Edits to an antibody Fv against a Variovorax WYL domain-containing protein

The starting design was an antibody Fv that sat across a helix and neighbouring strands of a WYL domain-containing protein from Variovorax. Its heavy chain (HC) covered the helix and reached the strands, while its light chain (LC) lay against the strands and an adjoining loop. All structures and binding outcomes here were predicted, with no experimental measurements behind them.

Target sequence: MDTTSPPLDERLVTFTYRGWMFLCRAERIDDLTYRPVVRCQGRSDKPEDIELPDDTDNASYGTEAEALRHAEQQAVRWVHDRTSDGQGQM

Starting design: VH: EVKLEESGGGLVQPGGSMKLSCATSGFTKDNYLIDWVRQSPEKGLEWVAEIFYPDDDQATYYAESVKGRFTISRDDSKRRVYLQMNTLRAEDTGIYYCTGQYLFGNYFQYWGQGTLVTVSA VL: DVVMTQTPLSLPVSLGNQASISCRSSQSFLNIYFDDFLHWYLQKPGQSPKLLIYKTSNRYSGVPDRFSGSGSGTDFTLKISRVEAEDLGVYFCSQLFNDPFTFGSGTKLEIK

A model of the two together, with the target as the first chain:
């Protein structure tokens, strides 16, 4: 059983999307699985620190890279829900 | 290797319509964006529209100057992105580029060769 | 909108000399995260723009080391240490941080 918080050297990915700032990481759940964790830091002139709620079922993945890809999708969907000019058509 | 190829440009009268197409291939990551950027002598480079891949919400964004007149869309079975341009105006004249960016990059990494749109009476 | 102001608009230079192009944004990028969103493109005659420098100072694949970028906050600079004929064209800076994405008006590099 692992009681540690994420280590300081865990890969932390920073990016902005349409003026919103995000910190993304792949939190290790056990030896072989990771979950995406997304924190919104707000906009440049309006700082925040909000952990985004999960937006998919069973969000765990077999690699850190896979979890990070899903973290960025989660962040982007969060922004889209607030700012999009329209939803694309399929 | 990522490839982007635009088509569909030409001469059109003010008030007319035109649909541009961008053939896309070679993206190696799931999360990328396709943008239309146009270039004119008077305004230089101007971002026009964006569509996000691959999520199922397919959110779109438009420059204020084209909002309500242009529609970006995609057909994944054909690997194409489209720009439907309605109610065209002389100021829409320019070379239209299809561009690509990966999400964490935030830069237009890939550019097509462009297609010329001329809106003239 | 973030306005990107480039100077000079035209830059005649002798081959082998240094060239320096300035880009100033109307909004500050004073956080380390924001320095990562200023980019430079080169458009050679008859071609589409191509990425040259990304995130202020990183050379894109295939870009010679005579190109360097620097800056922070509102002031950014592209330098070419020894200009070659293949470097001629129009240089654009851009920001893809705030909606809408914006470009500078361009700096035309040409031979004296």
């Amino acid at each position: 059983m692992d009681t540690t918080s994420p280590p300081l050297d865990e890969r932390l990915v920073t990016f902005t999307y349409r003026g919103w700032m995000f910190l993304c990481r792949a939190e290790r759940i056990d030896d072989l699985t990771y979950r995406p964790v997304v924190r919104c830091q707000g906009r440049s002139d309006k700082p925040e620190d909000i952990e985004l709620p999960d937006d998919t079922d069973n969000a765990s993945y077999g690699t850190e890279a896979e979890a990070l890809r899903h973290a960025e999708q989660q962040a982007v969907r969060w922004v889209h829900d607030r700012t999009s000019d329209g939803q694309g058509q399929m | 290797e990522v490839k982007l190829e635009e088509s569909g440009g030409g001469l059109v009268q003010p008030g007319g319509s035109m649909k541009l197409s961008c053939a896309t291939s070679g993206f190696t990551k799931d999360n990328y964006l396709i943008d239309w950027v146009r270039q004119s002598p008077e305004k230089g480079l101007e971002w026009v529209a964006e569509i996000f891949y691959p999520d199922d919400d397919q959110a779109t964004y438009y420059a204020e100057s084209v909002k309500g007149r242009f529609t970006i869309s995609r057909d994944d079975s054909k690997r194409r992105v489209y720009l439907q341009m309605n109610t065209l105006r002389a100021e829409d004249t320019g070379i239209y580029y299809c561009t690509g960016q990966y999400l964490f990059g935030n830069y237009f990494q890939y550019w097509g060769q462009g297609t010329l749109v001329t809106v003239s009476a | 909108d973030v306005v990107m102001t480039q100077t000079p608009l035209s830059l005649p230079v002798s081959l082998g000399n240094q060239a320096s192009i300035s880009c100033r944004s109307s909004q500050s990028f004073l956080n380390i995260y924001f320095d990562d969103f200023l980019h430079w493109y080169l458009q050679k005659p008859g071609q589409s723009p191509k990425l040259l420098i990304y995130k202020t100072s990183n050379r894109y694949s295939g870009v010679p080391d005579r190109f360097s970028g620097s800056g922070s906050g509102t002031d950014f600079t592209l330098k070419i240490s020894r200009v070659e004929a293949e470097d001629l064209g129009v240089y654009f800076c851009s920001q893809l941080f705030n909606d809408p994405f914006t470009f500078g008006s361009g700096t035309k590099l040409e031979i004296k």

Numbering runs sequentially along each chain, and residues without an HC or LC label belong to the target. Each design was made from the best one so far, the incumbent, and compared with it.

(1) The first design combined HC E50→M and HC L103→V. The glutamate, in CDR-H2, had formed a salt bridge with R18, and the leucine, in CDR-H3, had rested against F15, Y17, E72 and V76. The variant seemed, by prediction, to bind less strongly than the incumbent. The pose shifted, with HC M50 against H80 and HC V103 reaching only F15. Losing the charge pair was a plausible cause, although the two edits were not separated.

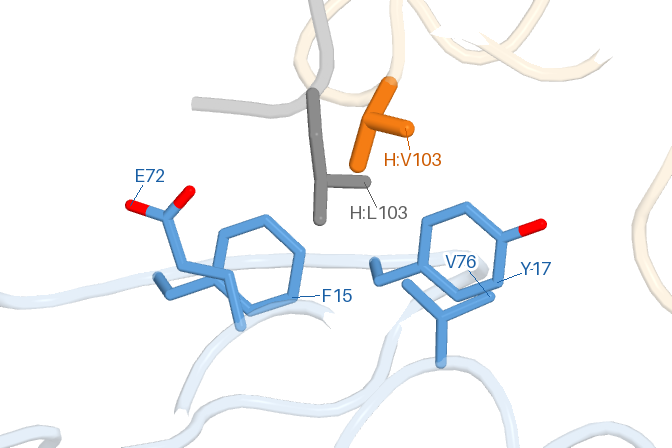
HC L103→V, with the old side chain in gray, the new one in orange, and target F15, Y17, E72 and V76 in blue. Here and below, any dashes link polar atoms that lie close in one sampled model; the description keeps to bonds found in a majority of the models.

(2) HC F104→K replaced a CDR-H3 ring that had touched V13, F15 and E72. Its effect on binding was evaluated, and the computed call was strongly unfavorable. No reliable pose emerged. A long, charged side chain probably suited the nonpolar surface of V13 and F15 poorly, even with E72 nearby.

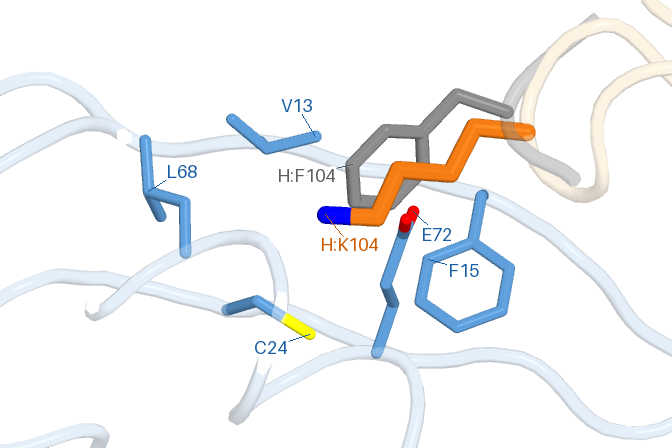
HC F104→K overlaid on the earlier pose, with target V13, F15, C24, L68 and E72.

(3) LC D99→A removed a CDR-L3 carboxylate that had lain against R18 in a salt bridge. Predicted binding went down sharply. The Fv could not be placed with confidence, which suggested that pairing an acid with this loop arginine helped anchor the complex.

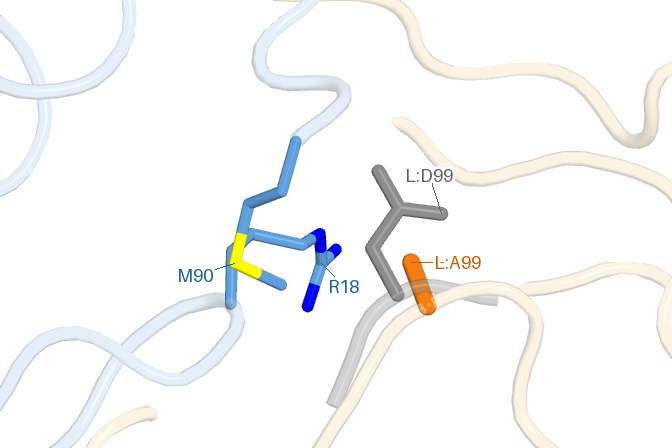
LC D99→A with target R18 and M90.

(4) HC Q58→F changed a CDR-H2 residue touching G88 and M90, while LC D99→Q changed the aspartate paired with R18. The modelled variant appeared to bind far less strongly than the incumbent. Its position on the target was uncertain. Glutamine can form hydrogen bonds but carries no charge, so the missing salt bridge was again a likely cause, though the HC edit may have contributed.

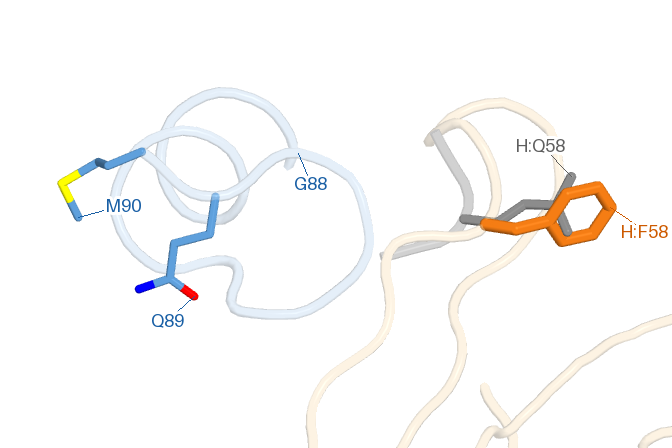
HC Q58→F with target G88, Q89 and M90.

(5) HC L33→Y enlarged a CDR-H1 residue that had sat against Y17. The predicted effect on binding was highly unfavorable. No dependable arrangement of the complex was found. The larger, more polar side chain may have been hard to accommodate where leucine had fitted.

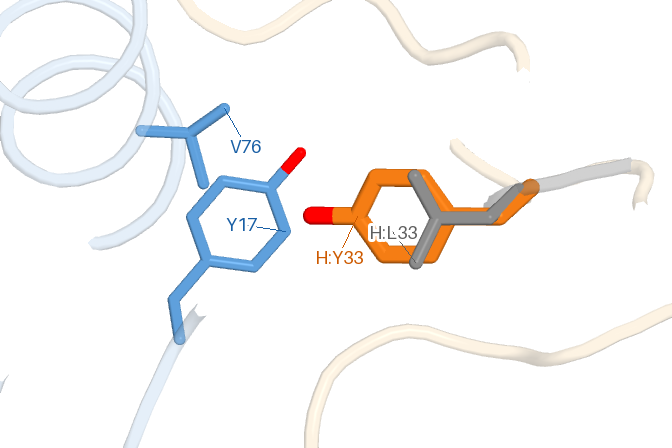
HC L33→Y overlaid on the earlier pose, with target Y17 and V76.

(6) LC Y33→M replaced a CDR-L1 tyrosine lying on the strand residues T14 and L23. Computed binding fell steeply. The pose was too uncertain to assign new contacts. A flexible methionine may have been a poor substitute for a flat, rigid ring over these strands.

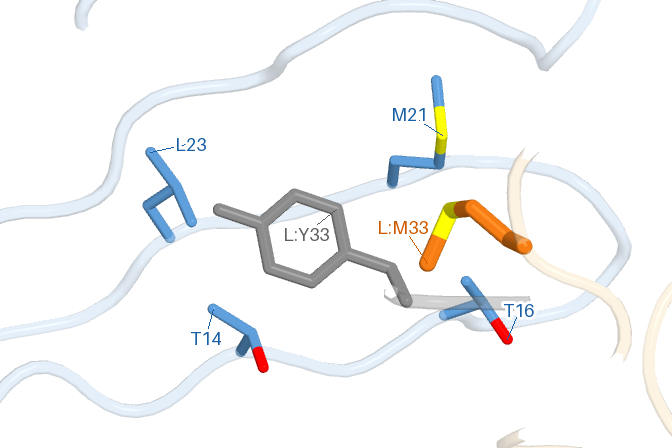
LC Y33→M overlaid on the earlier pose, with target T14, T16, M21 and L23.

(7) HC P54→I altered a CDR-H2 proline that had grazed Q73, and HC L103→M altered the leucine contacting F15, Y17, E72 and V76. The variant was predicted to bind about as strongly as the incumbent, which was retained. HC I54 still only brushed Q73, and HC M103 made no consistent contact. HC N31 lost its hydrogen bonds to E72 and Q73, while HC F52 gained contact with Y17. The contacts did not explain why these losses cost so little.

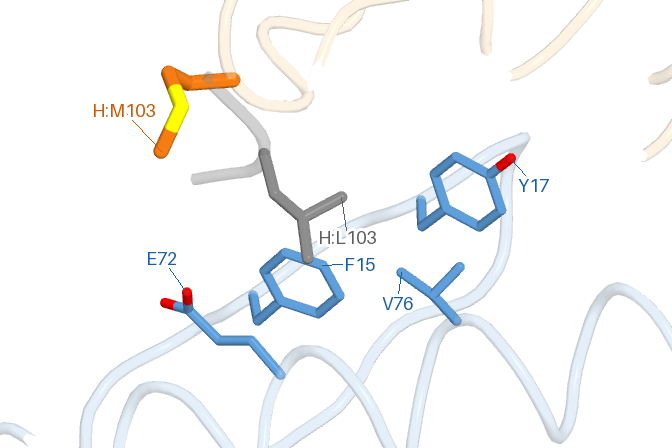
HC L103→M with target F15, Y17, E72 and V76.

(8) HC L33→Y was paired with LC F101→L in CDR-L3. The original leucine had touched Y17, and the phenylalanine had only skimmed R18. The computed call on binding was unfavorable. In a shifted pose, HC Y33 lay against Y17 and V76 and hydrogen-bonded to E72, but HC L103 lost F15 and Y17. The tyrosine appeared to gain contacts at its neighbour's expense. The penalty was milder than in design 5, perhaps because the smaller LC residue allowed some readjustment.

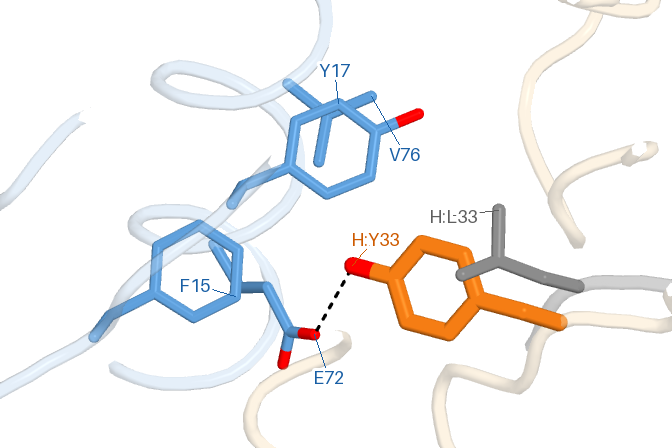
HC L33→Y with target F15, Y17, E72 and V76.

(9) LC F101→K put a positive charge in place of the ring at the edge of R18. Predicted binding stayed about level, and the edit was not kept. The lysine sat close to the like-charged arginine, and the contacts of HC W47 with R18 and HC T60 with S84 disappeared. New backbone hydrogen bonds, from HC Q58 to Q87 and HC R74 to M90, may have compensated.

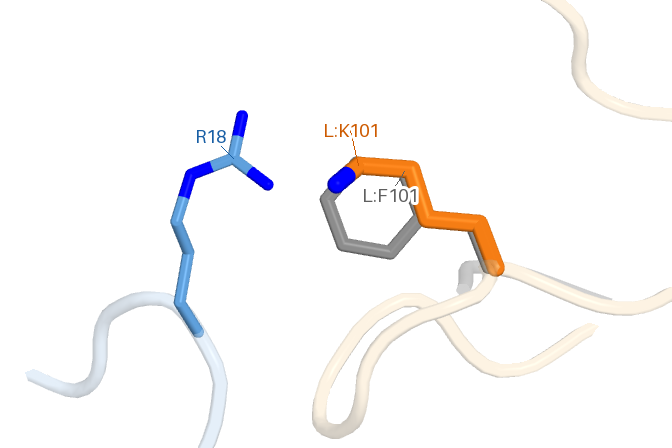
LC F101→K with target R18.

(10) HC F52→M replaced a CDR-H2 ring resting on the helix at V76 and H80, and LC D99→W replaced an acidic partner of R18. The variant seemed, as modelled, to bind less strongly than the incumbent. The pose moved, HC M52 kept only V76, and LC W99 lay against R18 without a salt bridge. Tryptophan's broad face may have partly made up for the missing charge, but neither edit's share was isolated.

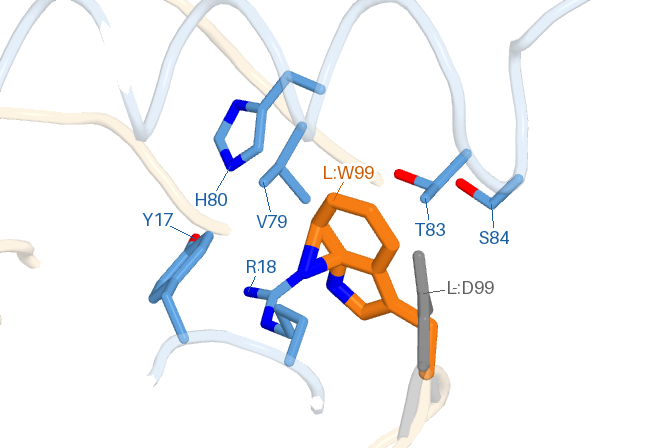
LC D99→W, with the old binder overlaid on the new pose, near target Y17, R18, H80 and T83.

(11) HC L33→E introduced an acid where leucine had met Y17. The call on predicted binding was strongly unfavorable. The Fv found no well-defined placement. Together with the tyrosine variants, this suggested that the site preferred a nonpolar side chain of moderate size.

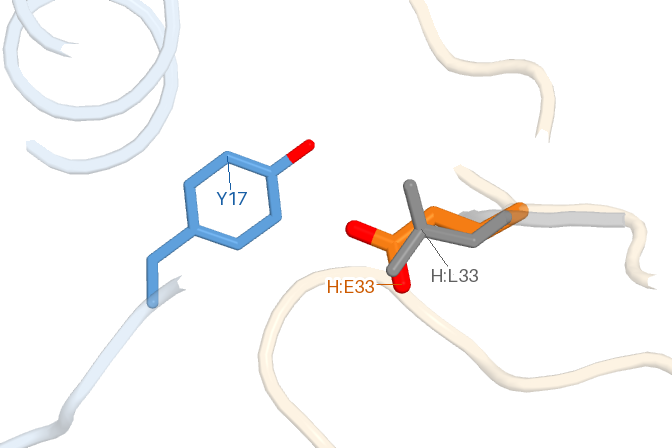
HC L33→E overlaid on the earlier pose, with target Y17.

(12) LC N31→D changed a CDR-L1 asparagine that had made no lasting contact with the target. Predicted binding went up, and this design became the incumbent. LC D31 hydrogen-bonded to T16 and touched M21. The pose shifted, adding hydrogen bonds from HC E50 to Y17 and from the HC T60 backbone to H80, and bringing HC F52 against Q73. The contacts of HC W47 with R18, HC Q58 with G88 and HC T60 with S84 were lost. A carboxylate accepts hydrogen bonds more strongly than an amide, which may have helped seat the loop on T16.

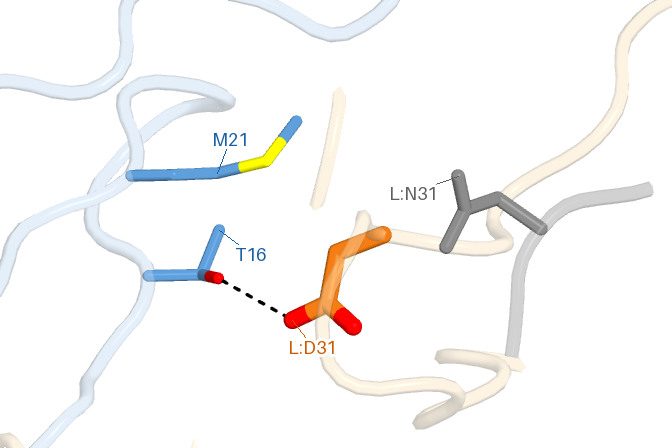
LC N31→D, with the old binder overlaid on the new pose, near target T16 and M21.

(13) HC D57→S and HC F104→G were made together. In the incumbent, the CDR-H2 aspartate had formed a salt bridge with R77, and the phenylalanine had covered V13, F15 and E72. The variant was predicted to bind more strongly, and both edits were carried forward with LC N31→D. HC S57 still touched R77, while HC G104 only grazed F15 and T16. LC Y33 gained a hydrogen bond to Q41, whereas HC N31 lost its packing against Q73 and HC K67 its salt bridge with D85. These contacts did not readily explain the gain, and neither edit could be credited alone. Glycine may have let CDR-H3 settle without imposing the charge that lysine had brought.

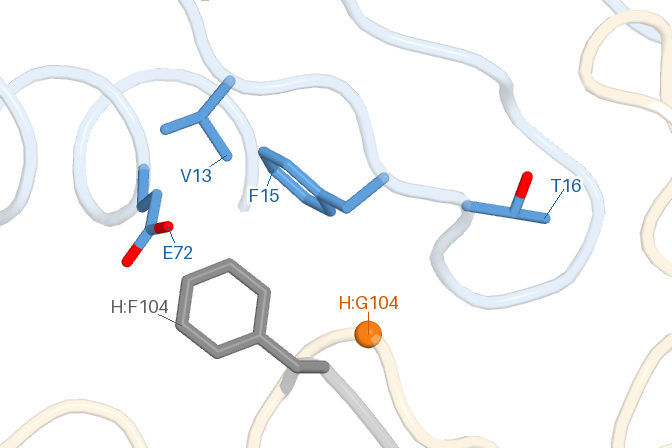
HC F104→G with target V13, F15, T16 and E72.

(14) LC Y33→F removed the hydroxyl from a tyrosine that by then touched T14, M21 and Q41 and hydrogen-bonded to Q41 and the F22 backbone. The computed call on binding was neutral, and the incumbent stood. LC F33 held no stable contact, and HC Y61 lost its hydrogen bond to T83. The hydroxyl appeared dispensable, though it was unclear why losing the ring's contacts carried no evident cost.

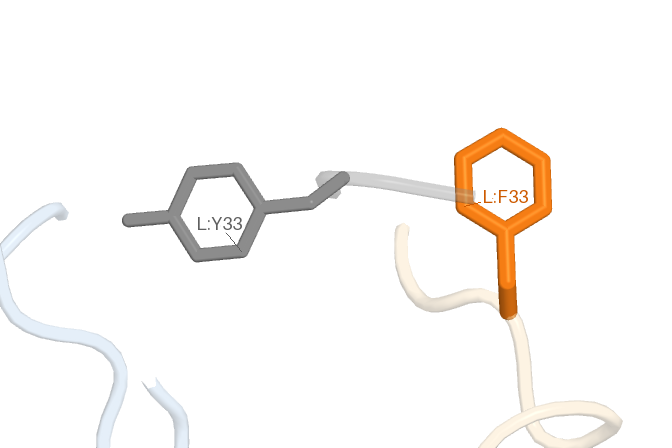
LC Y33→F, with the old binder overlaid on the new pose and no target residue near enough to be drawn.

(15) LC I32→G removed a CDR-L1 side chain lying against M21 and Q41, and LC Y33→F again replaced the tyrosine bonded to F22 and Q41. Expected binding stayed put, and neither edit was adopted. LC G32 lightly brushed M21 and S44, while LC F33 spread over T14, F15, M21 and L23. This largely nonpolar packing may have offset the missing isoleucine and hydrogen bonds.

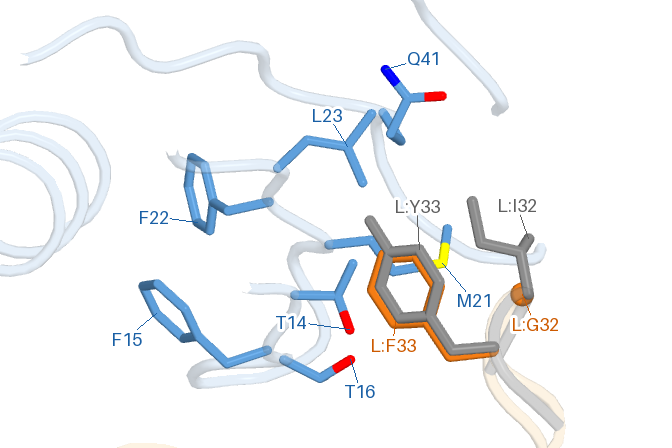
LC I32→G and LC Y33→F with target residues including T14, F15, M21, L23 and Q41.

(16) LC Y33→F was combined with LC F101→Y. The old tyrosine had engaged T14, M21, F22 and Q41, and the old phenylalanine had rested on R18. The predicted effect on binding was neutral, leaving the incumbent in place. LC F33 again covered T14, F15, M21 and L23, and LC Y101 kept its contact with R18 and added a hydrogen bond to it. HC Y61 traded its hydrogen bond to T83 for packing against T83 and D85. The gains and losses probably about cancelled.

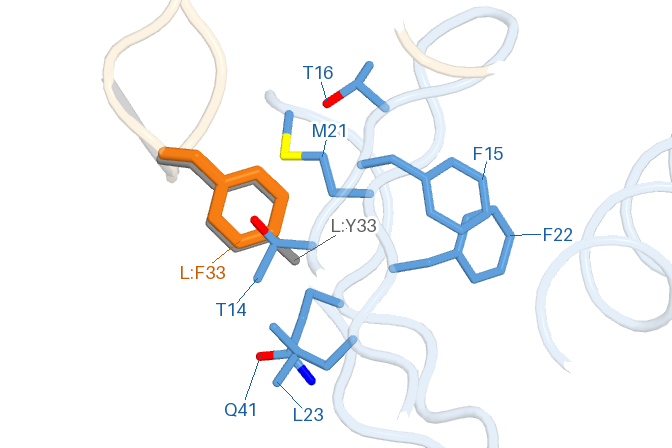
LC Y33→F with target residues including T14, F15, M21, F22, L23 and Q41.

The best overall was design 13, carrying LC N31→D, HC D57→S and HC F104→G. It was predicted to bind far better than the starting design, with a confidently modelled interface.

Final design: VH: EVKLEESGGGLVQPGGSMKLSCATSGFTKDNYLIDWVRQSPEKGLEWVAEIFYPDDSQATYYAESVKGRFTISRDDSKRRVYLQMNTLRAEDTGIYYCTGQYLGGNYFQYWGQGTLVTVSA VL: DVVMTQTPLSLPVSLGNQASISCRSSQSFLDIYFDDFLHWYLQKPGQSPKLLIYKTSNRYSGVPDRFSGSGSGTDFTLKISRVEAEDLGVYFCSQLFNDPFTFGSGTKLEIK

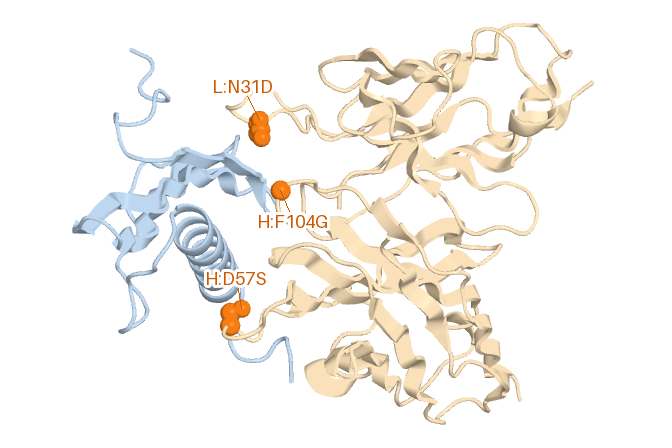
The whole final complex, with the target in pale blue, the binder in pale orange, and side chains that differ from the start as orange spheres.

The predictions favored a binder that engaged the target's R18 loop, strands and helix together. R18 was held by two acids, HC E50 and LC D99, and every design that removed either fared worse, although only LC D99 was tested alone. On the strands, the favored residues were an aspartate at LC 31 to bond with T16, an aromatic ring at LC 33, and a medium-sized nonpolar side chain at HC 33 against Y17. Along the helix, the final model placed hydrogen bonds at HC N31 and HC Y61, nonpolar packing at HC F52 and HC L103, and a salt bridge from HC D56 to R77, none of them tested individually. Small residues at HC 57 and HC 104 were favored as a pair, while LC 101 tolerated varied chemistry.

The predictions argued against removing the acids around R18, placing tyrosine or glutamate at HC 33, introducing lysine at HC 104, or exchanging the LC 33 ring for methionine. They also favored judging an edit by the whole interface, since new contacts at one position often came with losses at another.